Nanobody substitutions against Jannaschia acetolactate synthase

The target is acetolactate synthase from Jannaschia, possibly a single domain of it. The nanobody sits on a largely hydrophobic site formed by strands, a helix and the loop after it.

Target sequence: MIRVAALLLAVATPVVAQETIPSGQALVLWEVMWERIEGGGTQAVLRFIAPGVAREGGTVGPEAALTDLDWLCATHAVPLSRLPAARADSVVITMMDRPVPRGVTDPDATQYFGLYTIENGECSPEDY

Starting nanobody: EVQLVESGGGLVQAGGSLRLSCVASGINANLLFMAWYRQPPGNERDWVATIVVNSIMYADSVKGRFTVSRDNAKNTLYLQMNSLEPEDTATYYCWDLLRDIWGQGTLVTVSS

Backbone model:
């Protein structure tokens, strides 16, 4: 019976098979932009509005938000990487409880970030 | 299930214009990650343009002549093609990138 619990099918079945975001939260893709990074190269930035991560009234905590970021990379950034002119050397996925312009600090806003590279059609999380 | 249907192709003289439409049907059609491709006779599909949310990118060969737009109320993606040249002759396809769904294509023939 431990073999059933060791079945990676529940988790490793690819995020590509899952139609809904793991936390179940509502999200809106608000902005996509490409930025040049220091040292050369291009970074794609996908910015989502996710009211569920708010410090007050939110139902999505840090661990669930990080899992959601991985899912968003697989479902949005991987397909984007297949388009000419849309390719980037790295990807940032941002989840904000309210609209915060890129580069602006809002101490009342909650944000979670994931940095990724895409290798062979798969997202690889990177350290910041 | 989402389906894509292109229309608006036809025969046009060089220097002329056409507007192609790609109508999406189905639950949750939102046209956020869309592309136009074209396949010239006897050749492979070539990328024409991409729209990702509000960012639009064009192939160098069509930049300045072609314009992509989206009407969310009609679930329709448009390709306005101006200053058409014989080398623009192709079957034009729209592609929903997130769903990996292609339309059937619409033929554009540009005569000299």
């Amino acid at each position: 019976m431990i073999r059933v619990a060791a079945l990676l099918l529940a988790v490793a079945t690819p995020v590509v098979a899952q139609e809904t975001i793991p936390s179940g939260q509502a999200l809106v893709l608000w902005e996509v932009m490409w930025e040049r990074i220091e040292g050369g190269g291009t970074q794609a930035v996908l910015r989502f509005i996710a009211p569920g991560v708010a410090r007050e009234g939110g139902t999505v905590g840090p661990e669930a938000a990080l899992t959601d970021l991985d899912w968003l990379c697989a479902t949005h950034a991987v397909p984007l990487s297949r388009l000419p002119a849309a390719r980037a050397d790295s990807v940032v996925i941002t989840m904000m409880d309210r609209p915060v312009p890129r580069g602006v600090t809002d101490p009342d806003a909650t944000q979670y970030f994931g940095l990724y590279t895409i290798e062979n059609g798969e997202c690889s999380p990177e350290d910041y | 299930e989402v389906q894509l249907v292109e229309s608006g192709g036809g025969l046009v003289q060089a220097g002329g214009s056409l507007r192609l439409s790609c109508v999406a049907s189905g639950i949750n059609a939102n046209l956020l990650f869309m592309a136009w491709y074209r396949q010239p006779p006897g050749n492979e599909r070539d990328w024409v343009a991409t729209i990702v949310v509000n960012s639009i990118m064009y192939a160098d060969s069509v930049k300045g002549r072609f314009t992509v737009s989206r009407d969310n109320a009609k679930n329709t993606l448009y390709l306005q093609m101006n200053s058409l040249e014989p080398e623009d002759t192709a079957t034009y396809y729209c592609w929903d990138l997130l769903r990996d769904i292609w339309g059937q294509g619409t033929l554009v023939t540009v005569s000299s």

The site includes target L29, V32 and W34 on a strand, T75, H76, P79, L80 and R82 on the helix, and L83 to A86 in the loop. Numbering is sequential along each chain, not by an antibody scheme. All structures and changes in binding here are computed, not measured. Each mutant is made from, and compared with, the incumbent, the best design so far.

V53A/L98H alters binder V53 in CDR2, which rests on target L29, and L98 in CDR3, which rests on target H76. If it is applied, binding is predicted to go down. The mutant cannot be placed reliably and is dropped. Alanine may be too short to cover L29.

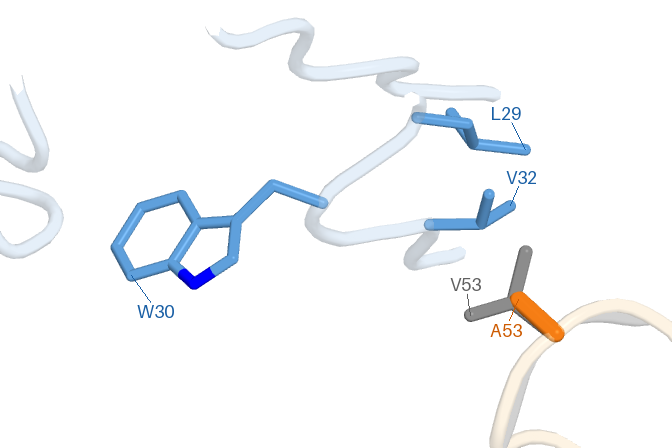
V53A near target L29, W30 and V32, with the old side chain gray, the new one orange and target residues blue. In every panel, a dashed line is a polar contact in that particular model; the description keeps to bonds found in a majority of the models.

W95L/L98I changes CDR3, where W95 grazes target L83 and L98 meets target H76. Due to this pair, the predicted interaction is undermined, and the incumbent stays. The binding mode is uncertain, though tryptophan may matter more than its light contact suggests.

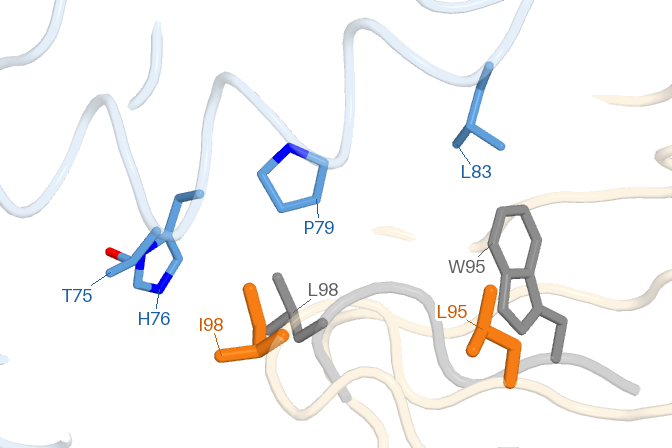
W95L/L98I near target T75, H76, P79 and L83.

A35L/V52W enlarges A35 in CDR1, which has no lasting target contact, and V52 in CDR2, which touches target V32 and L80. What happens to predicted binding is that it falls sharply, so neither is kept. No dependable pose emerges; tryptophan may not fit between strand and helix.

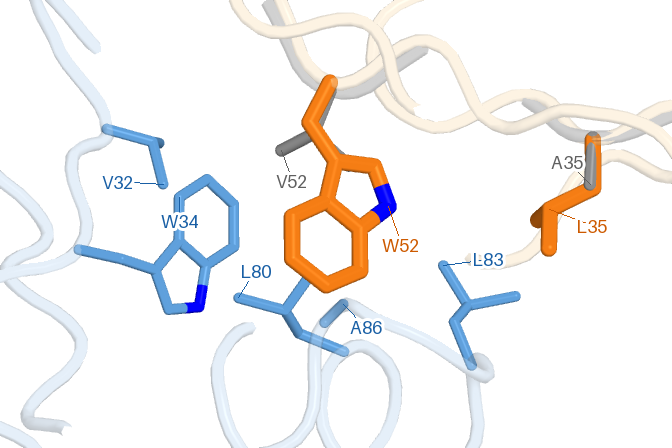
A35L/V52W laid onto the incumbent's pose, with target V32, W34, L80, L83 and A86.

F33I/L98P replaces F33 in CDR1, which lies against target L29, H76 and L80, and L98, beside H76. This variant probably binds about equally, by prediction, and is not adopted. I33 keeps L29 and H76, P98 keeps H76, and binder L97 picks up L80, perhaps offsetting what the ring provided.

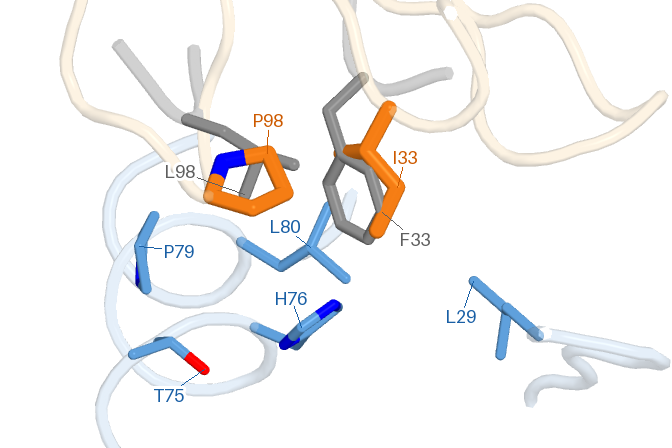
F33I/L98P near target L29, T75, H76, P79 and L80.

V53I/S55F changes V53, on target L29, and S55 in CDR2, which hydrogen-bonds to the backbone of target V32. If both are applied, binding is expected to drop, so the incumbent stands. The pose is unresolved, but phenylalanine cannot make serine's side-chain bond, which may contribute.

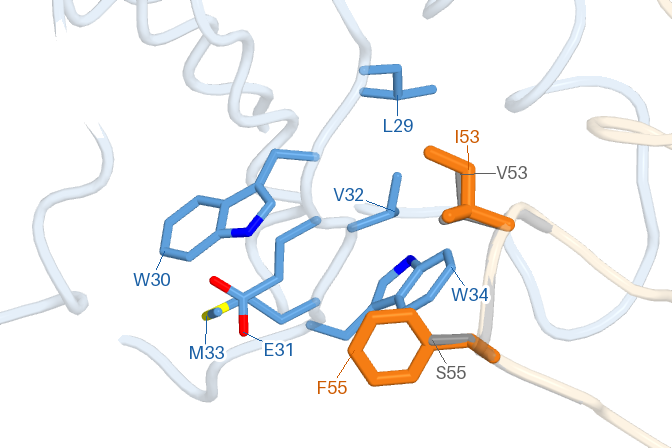
V53I/S55F laid onto the incumbent's pose, with target L29 through W34.

S55D/L98F replaces the same serine, bonded to target V32, and the leucine on target H76. Due to these substitutions, the modelled interaction is severely undermined, and both are discarded. There is no trustworthy pose, though aspartate would be a poor partner for a backbone carbonyl.

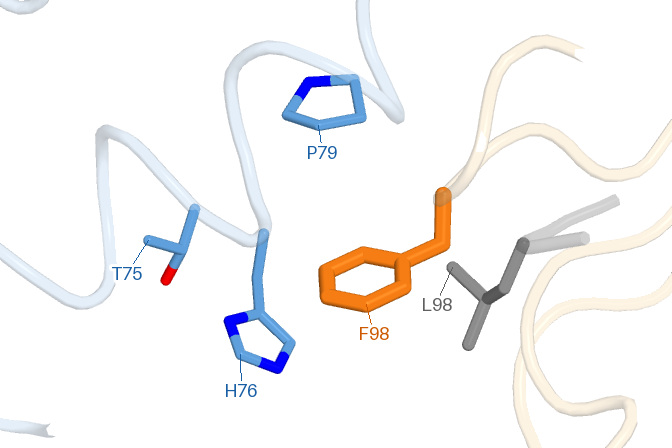
L98F near target T75, H76 and P79.

L97F/L98N alters L97 in CDR3, which contacts target P79 and L83, and L98, on target H76. What happens to computed binding is that it goes far down, leaving the incumbent in place. Without a reliable pose, contacts cannot explain the loss.

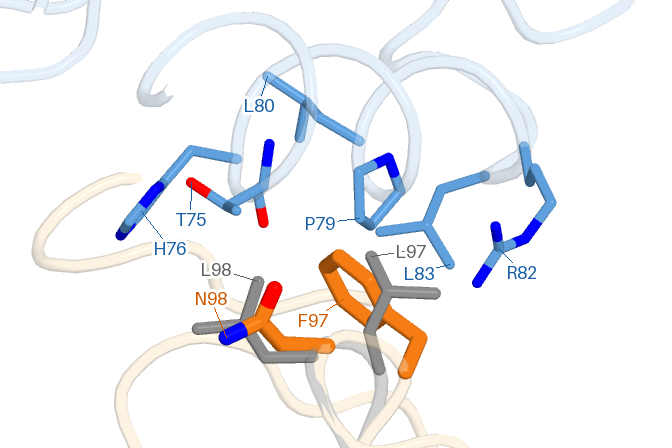
L97F/L98N laid onto the incumbent's pose, with target T75, H76, P79, L80, R82 and L83.

L32N/L97W changes L32 in CDR1, which has no stable target contact, and L97, on target P79 and L83. This variant probably binds better, by prediction, and becomes the incumbent. W97 adds L80 while N32 stays clear of the target. Binder F33 loses L80 and T50 loses L83. Broader coverage of the helix by the indole may help, but neither substitution is isolated.

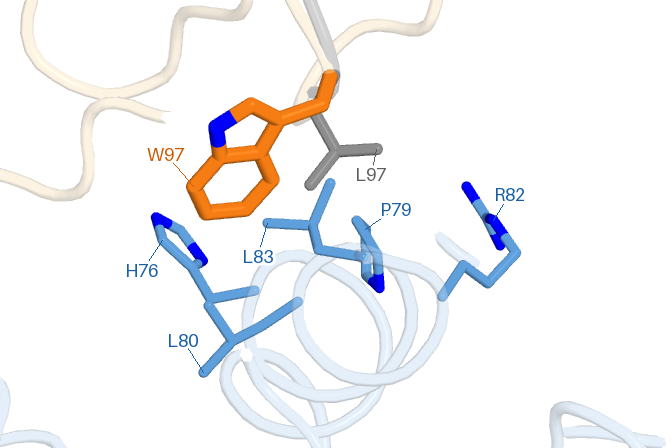
L97W near target H76, P79, L80, R82 and L83.

F33R/L98S replaces F33, now touching only target L29, and L98, on target H76 and P79. If it is applied, predicted binding goes down, and the incumbent is retained. R33 keeps L29 and hydrogen-bonds to H76, and binder T50 regains L83, but S98 only brushes the helix. The new bond apparently cannot make up for thinner packing.

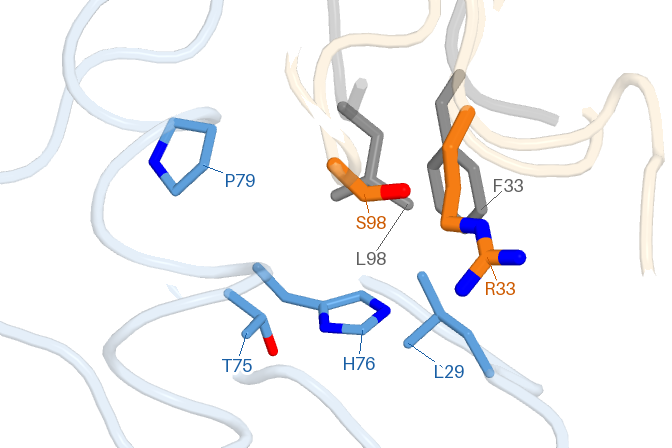
F33R/L98S near target L29, T75, H76 and P79.

F33Y/W97A changes F33, on target L29, and W97, on target P79, L80 and L83. Due to this pair, the predicted interaction is reinforced, and both are carried forward. Y33 contacts L29, H76, L80 and L83 and hydrogen-bonds to H76. A97 keeps P79 and L83, and its backbone bonds to target R82. Binder N32, Y37 and T50 reach L29, P84 and L83, respectively. Removing the indole plausibly lets tyrosine settle in.

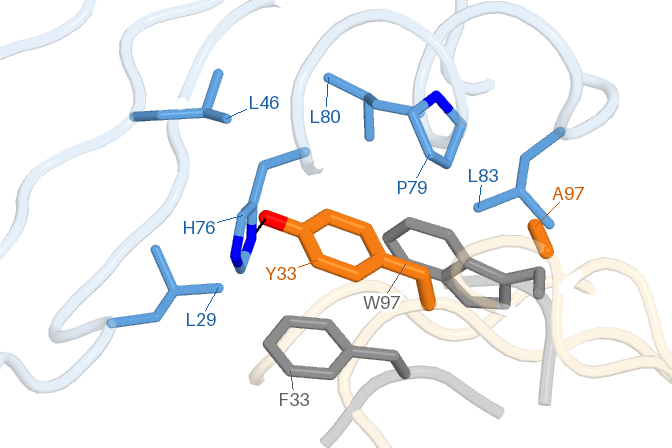
F33Y/W97A near target L29, L46, H76, P79, L80 and L83.

Y33N/A35N replaces that tyrosine, with its packing and its bond to target H76, and A35, which skims target L83. What happens to modelled binding is that it drops steeply, and the mutant is set aside. Its pose is uncertain; short polar amides probably suit this hydrophobic patch poorly.

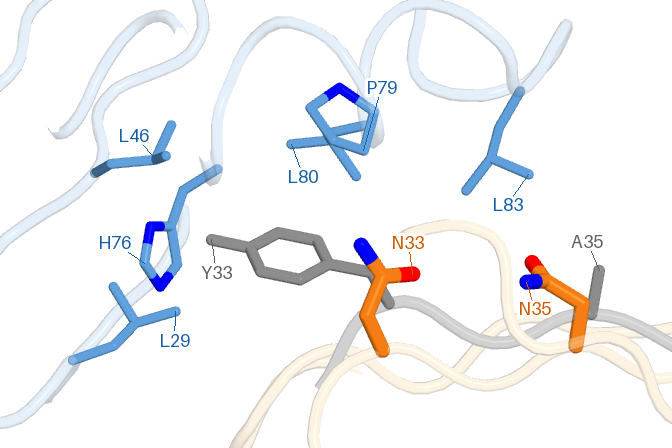
Y33N/A35N near target L29, L46, H76, P79, L80 and L83.

T50G/D100N alters T50 in CDR2, which touches target L83 and hydrogen-bonds to the P84 backbone, and D100 in CDR3, which grazes target R82. This variant probably binds much worse, by prediction, and is dropped. No clear pose results. Glycine lacks threonine's hydroxyl and methyl, and asparagine removes a possible attraction to R82.

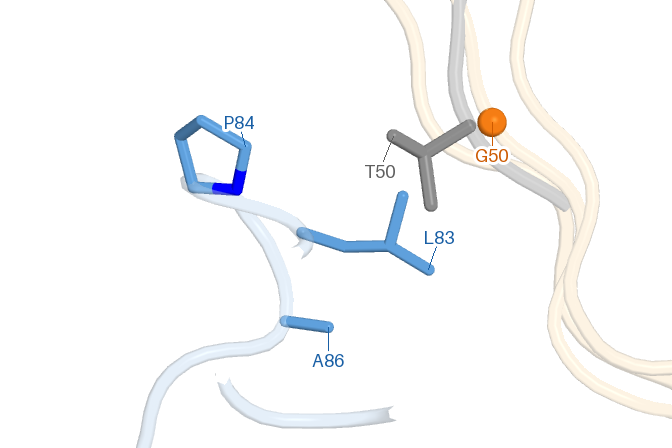
T50G near target L83, P84 and A86.

V52P/L98M changes V52, against target V32, W34 and L80, and L98, now on target P79. If it is applied, binding is predicted to decline, so the incumbent remains. M98 adds H76 and binder Y33 adds P79, but P52 loses V32. Proline may loosen CDR2's fit against the strand.

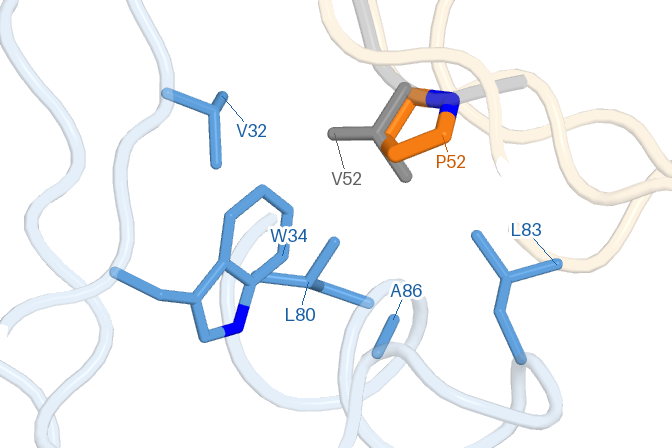
V52P near target V32, W34, L80, L83 and A86.

N32M/T50F replaces N32, on target L29, and T50, which holds target L83 and P84. Due to this pair, the computed interaction is badly undermined, and neither is kept. M32 keeps L29. F50 spreads over target W34, L83, A85 and A86 but loses the P84 bond. Binder Y33 leaves L83 and shifts its bond to the H76 backbone, while Y37 leaves P84. The ring may be displacing its neighbours.

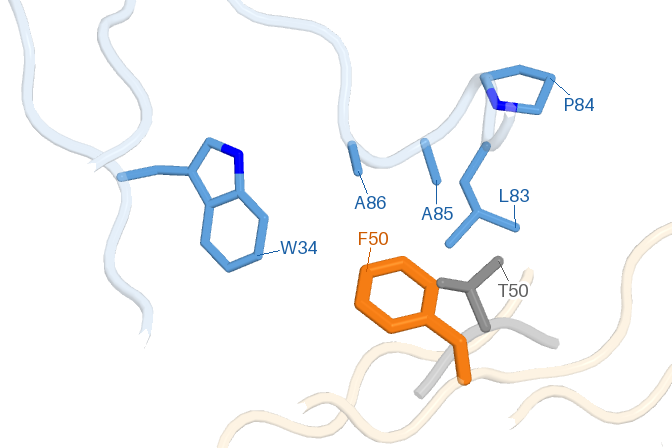
T50F near target W34, L83, P84, A85 and A86.

V53L/L98K changes V53, on target L29 and V32, and L98, on target P79. What happens to predicted binding is that it goes up, making this the incumbent. L53 adds target E31, while K98 lies along H76 and P79 and hydrogen-bonds to the T75 backbone. Leucine's reach and lysine's amine-tipped chain may both help; their shares are unknown.

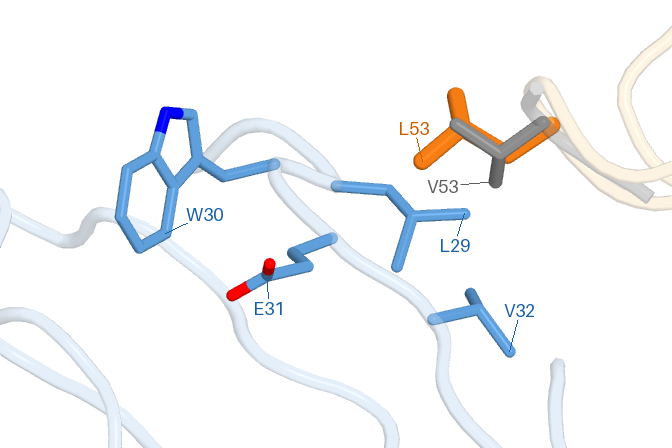
V53L near target L29, W30, E31 and V32.

L53Y/W95L replaces L53, spanning target L29, E31 and V32, and W95, now against target R82 and L83. This variant probably binds far worse, by prediction, and is discarded. Y53 keeps only L29, and L95 hardly reaches its partners. Binder N32 and Y33 lose L29, and the Y33 bond moves to the H76 backbone. Despite some new helix contacts, the fit seems loosened on both sides.

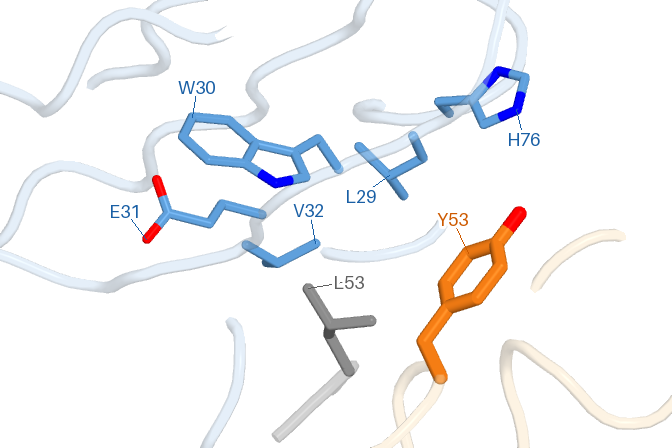
L53Y near target L29, W30, E31, V32 and H76.

Y33R/I51L alters Y33, which bridges target L29 and the helix, and I51 in CDR2, which skims target L83. If it is applied, predicted binding falls heavily, and the incumbent stays. R33 touches only H76, without a hydrogen bond, and L51 has no lasting contact. Binder N32, L53 and S55 each lose contact with part of the strand. Arginine seems a poor stand-in for the ring.

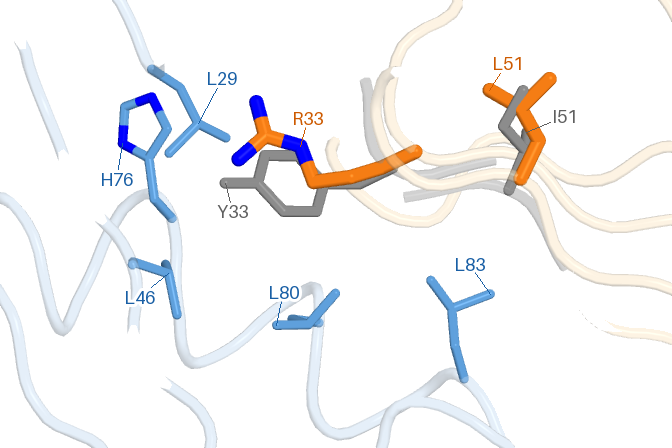
Y33R/I51L near target L29, L46, H76, L80 and L83.

Y33D/K98T replaces the bridging Y33, bonded to target H76, and K98, which holds target T75, H76 and P79. Due to this pair, the modelled interaction is greatly undermined, and both are dropped. The pose shifts: D33 bonds to H76 but loses the packing, T98 disengages, and binder N32 leaves L29. The hydrogen bond alone appears insufficient.

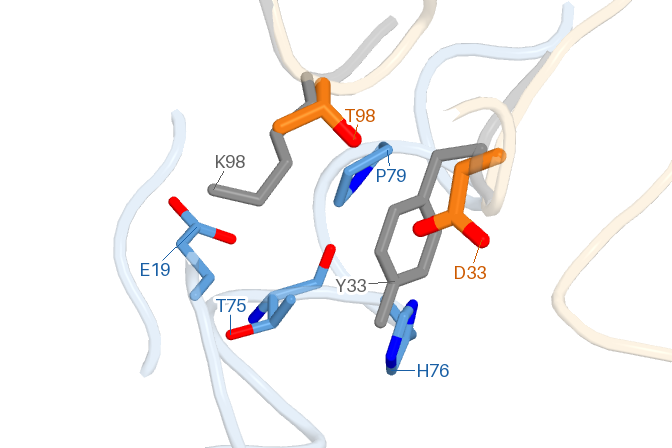
Y33D/K98T near target E19, T75, H76 and P79, with the incumbent laid onto the mutant's pose.

T50S/W95H changes T50, on target L83 and P84, and W95, on target R82 and L83. What happens to predicted binding is that it goes far down, so the incumbent holds. S50 keeps threonine's contacts, but H95 disengages. Binder K98 trades T75 and H76 for a backbone bond to R82, and N32 leaves L29. Losing tryptophan is the likelier cause, though it is not isolated.

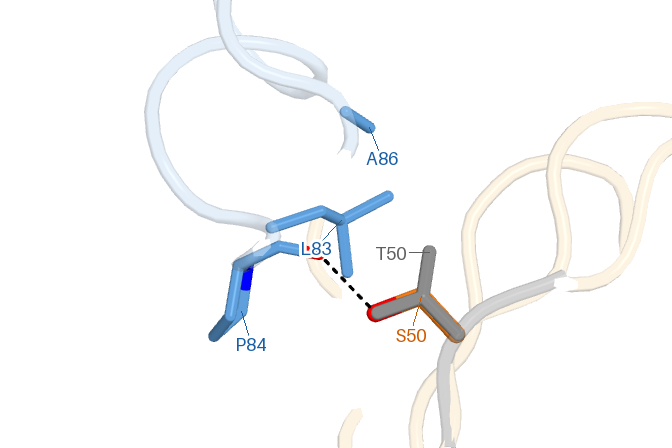
T50S near target L83, P84 and A86.

The best design overall carries L32N/F33Y/V53L/L97A/L98K. It is predicted to bind far better than the starting nanobody, with a confidently modelled interface.

Final nanobody: EVQLVESGGGLVQAGGSLRLSCVASGINANLNYMAWYRQPPGNERDWVATIVLNSIMYADSVKGRFTVSRDNAKNTLYLQMNSLEPEDTATYYCWDAKRDIWGQGTLVTVSS

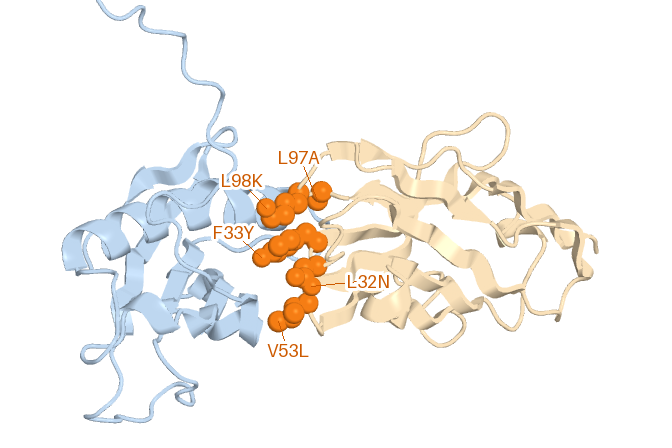
The whole final complex, with the target pale blue, the binder pale orange and side chains that differ from the start as orange spheres.

The predictions favor hydrophobic coverage of this target, secured by a few hydrogen bonds, although paired substitutions leave each preference an inference. At the centre, they favor tyrosine at binder position 33, spanning target L29, L80 and L83 and bonding to H76, with a small alanine at 97. Along the helix, they favor tryptophan at 95 against R82 and L83, and lysine at 98 reaching T75. Along the strand, moderate aliphatic side chains suit 52 and 53, with serine kept at 55. At the target loop, threonine at 50 bonds to P84, supported by binder Y37, W47 and M57. The predictions argue against charged or short polar residues at 33, rings at 50, 52 or 53, and smaller side chains at 95.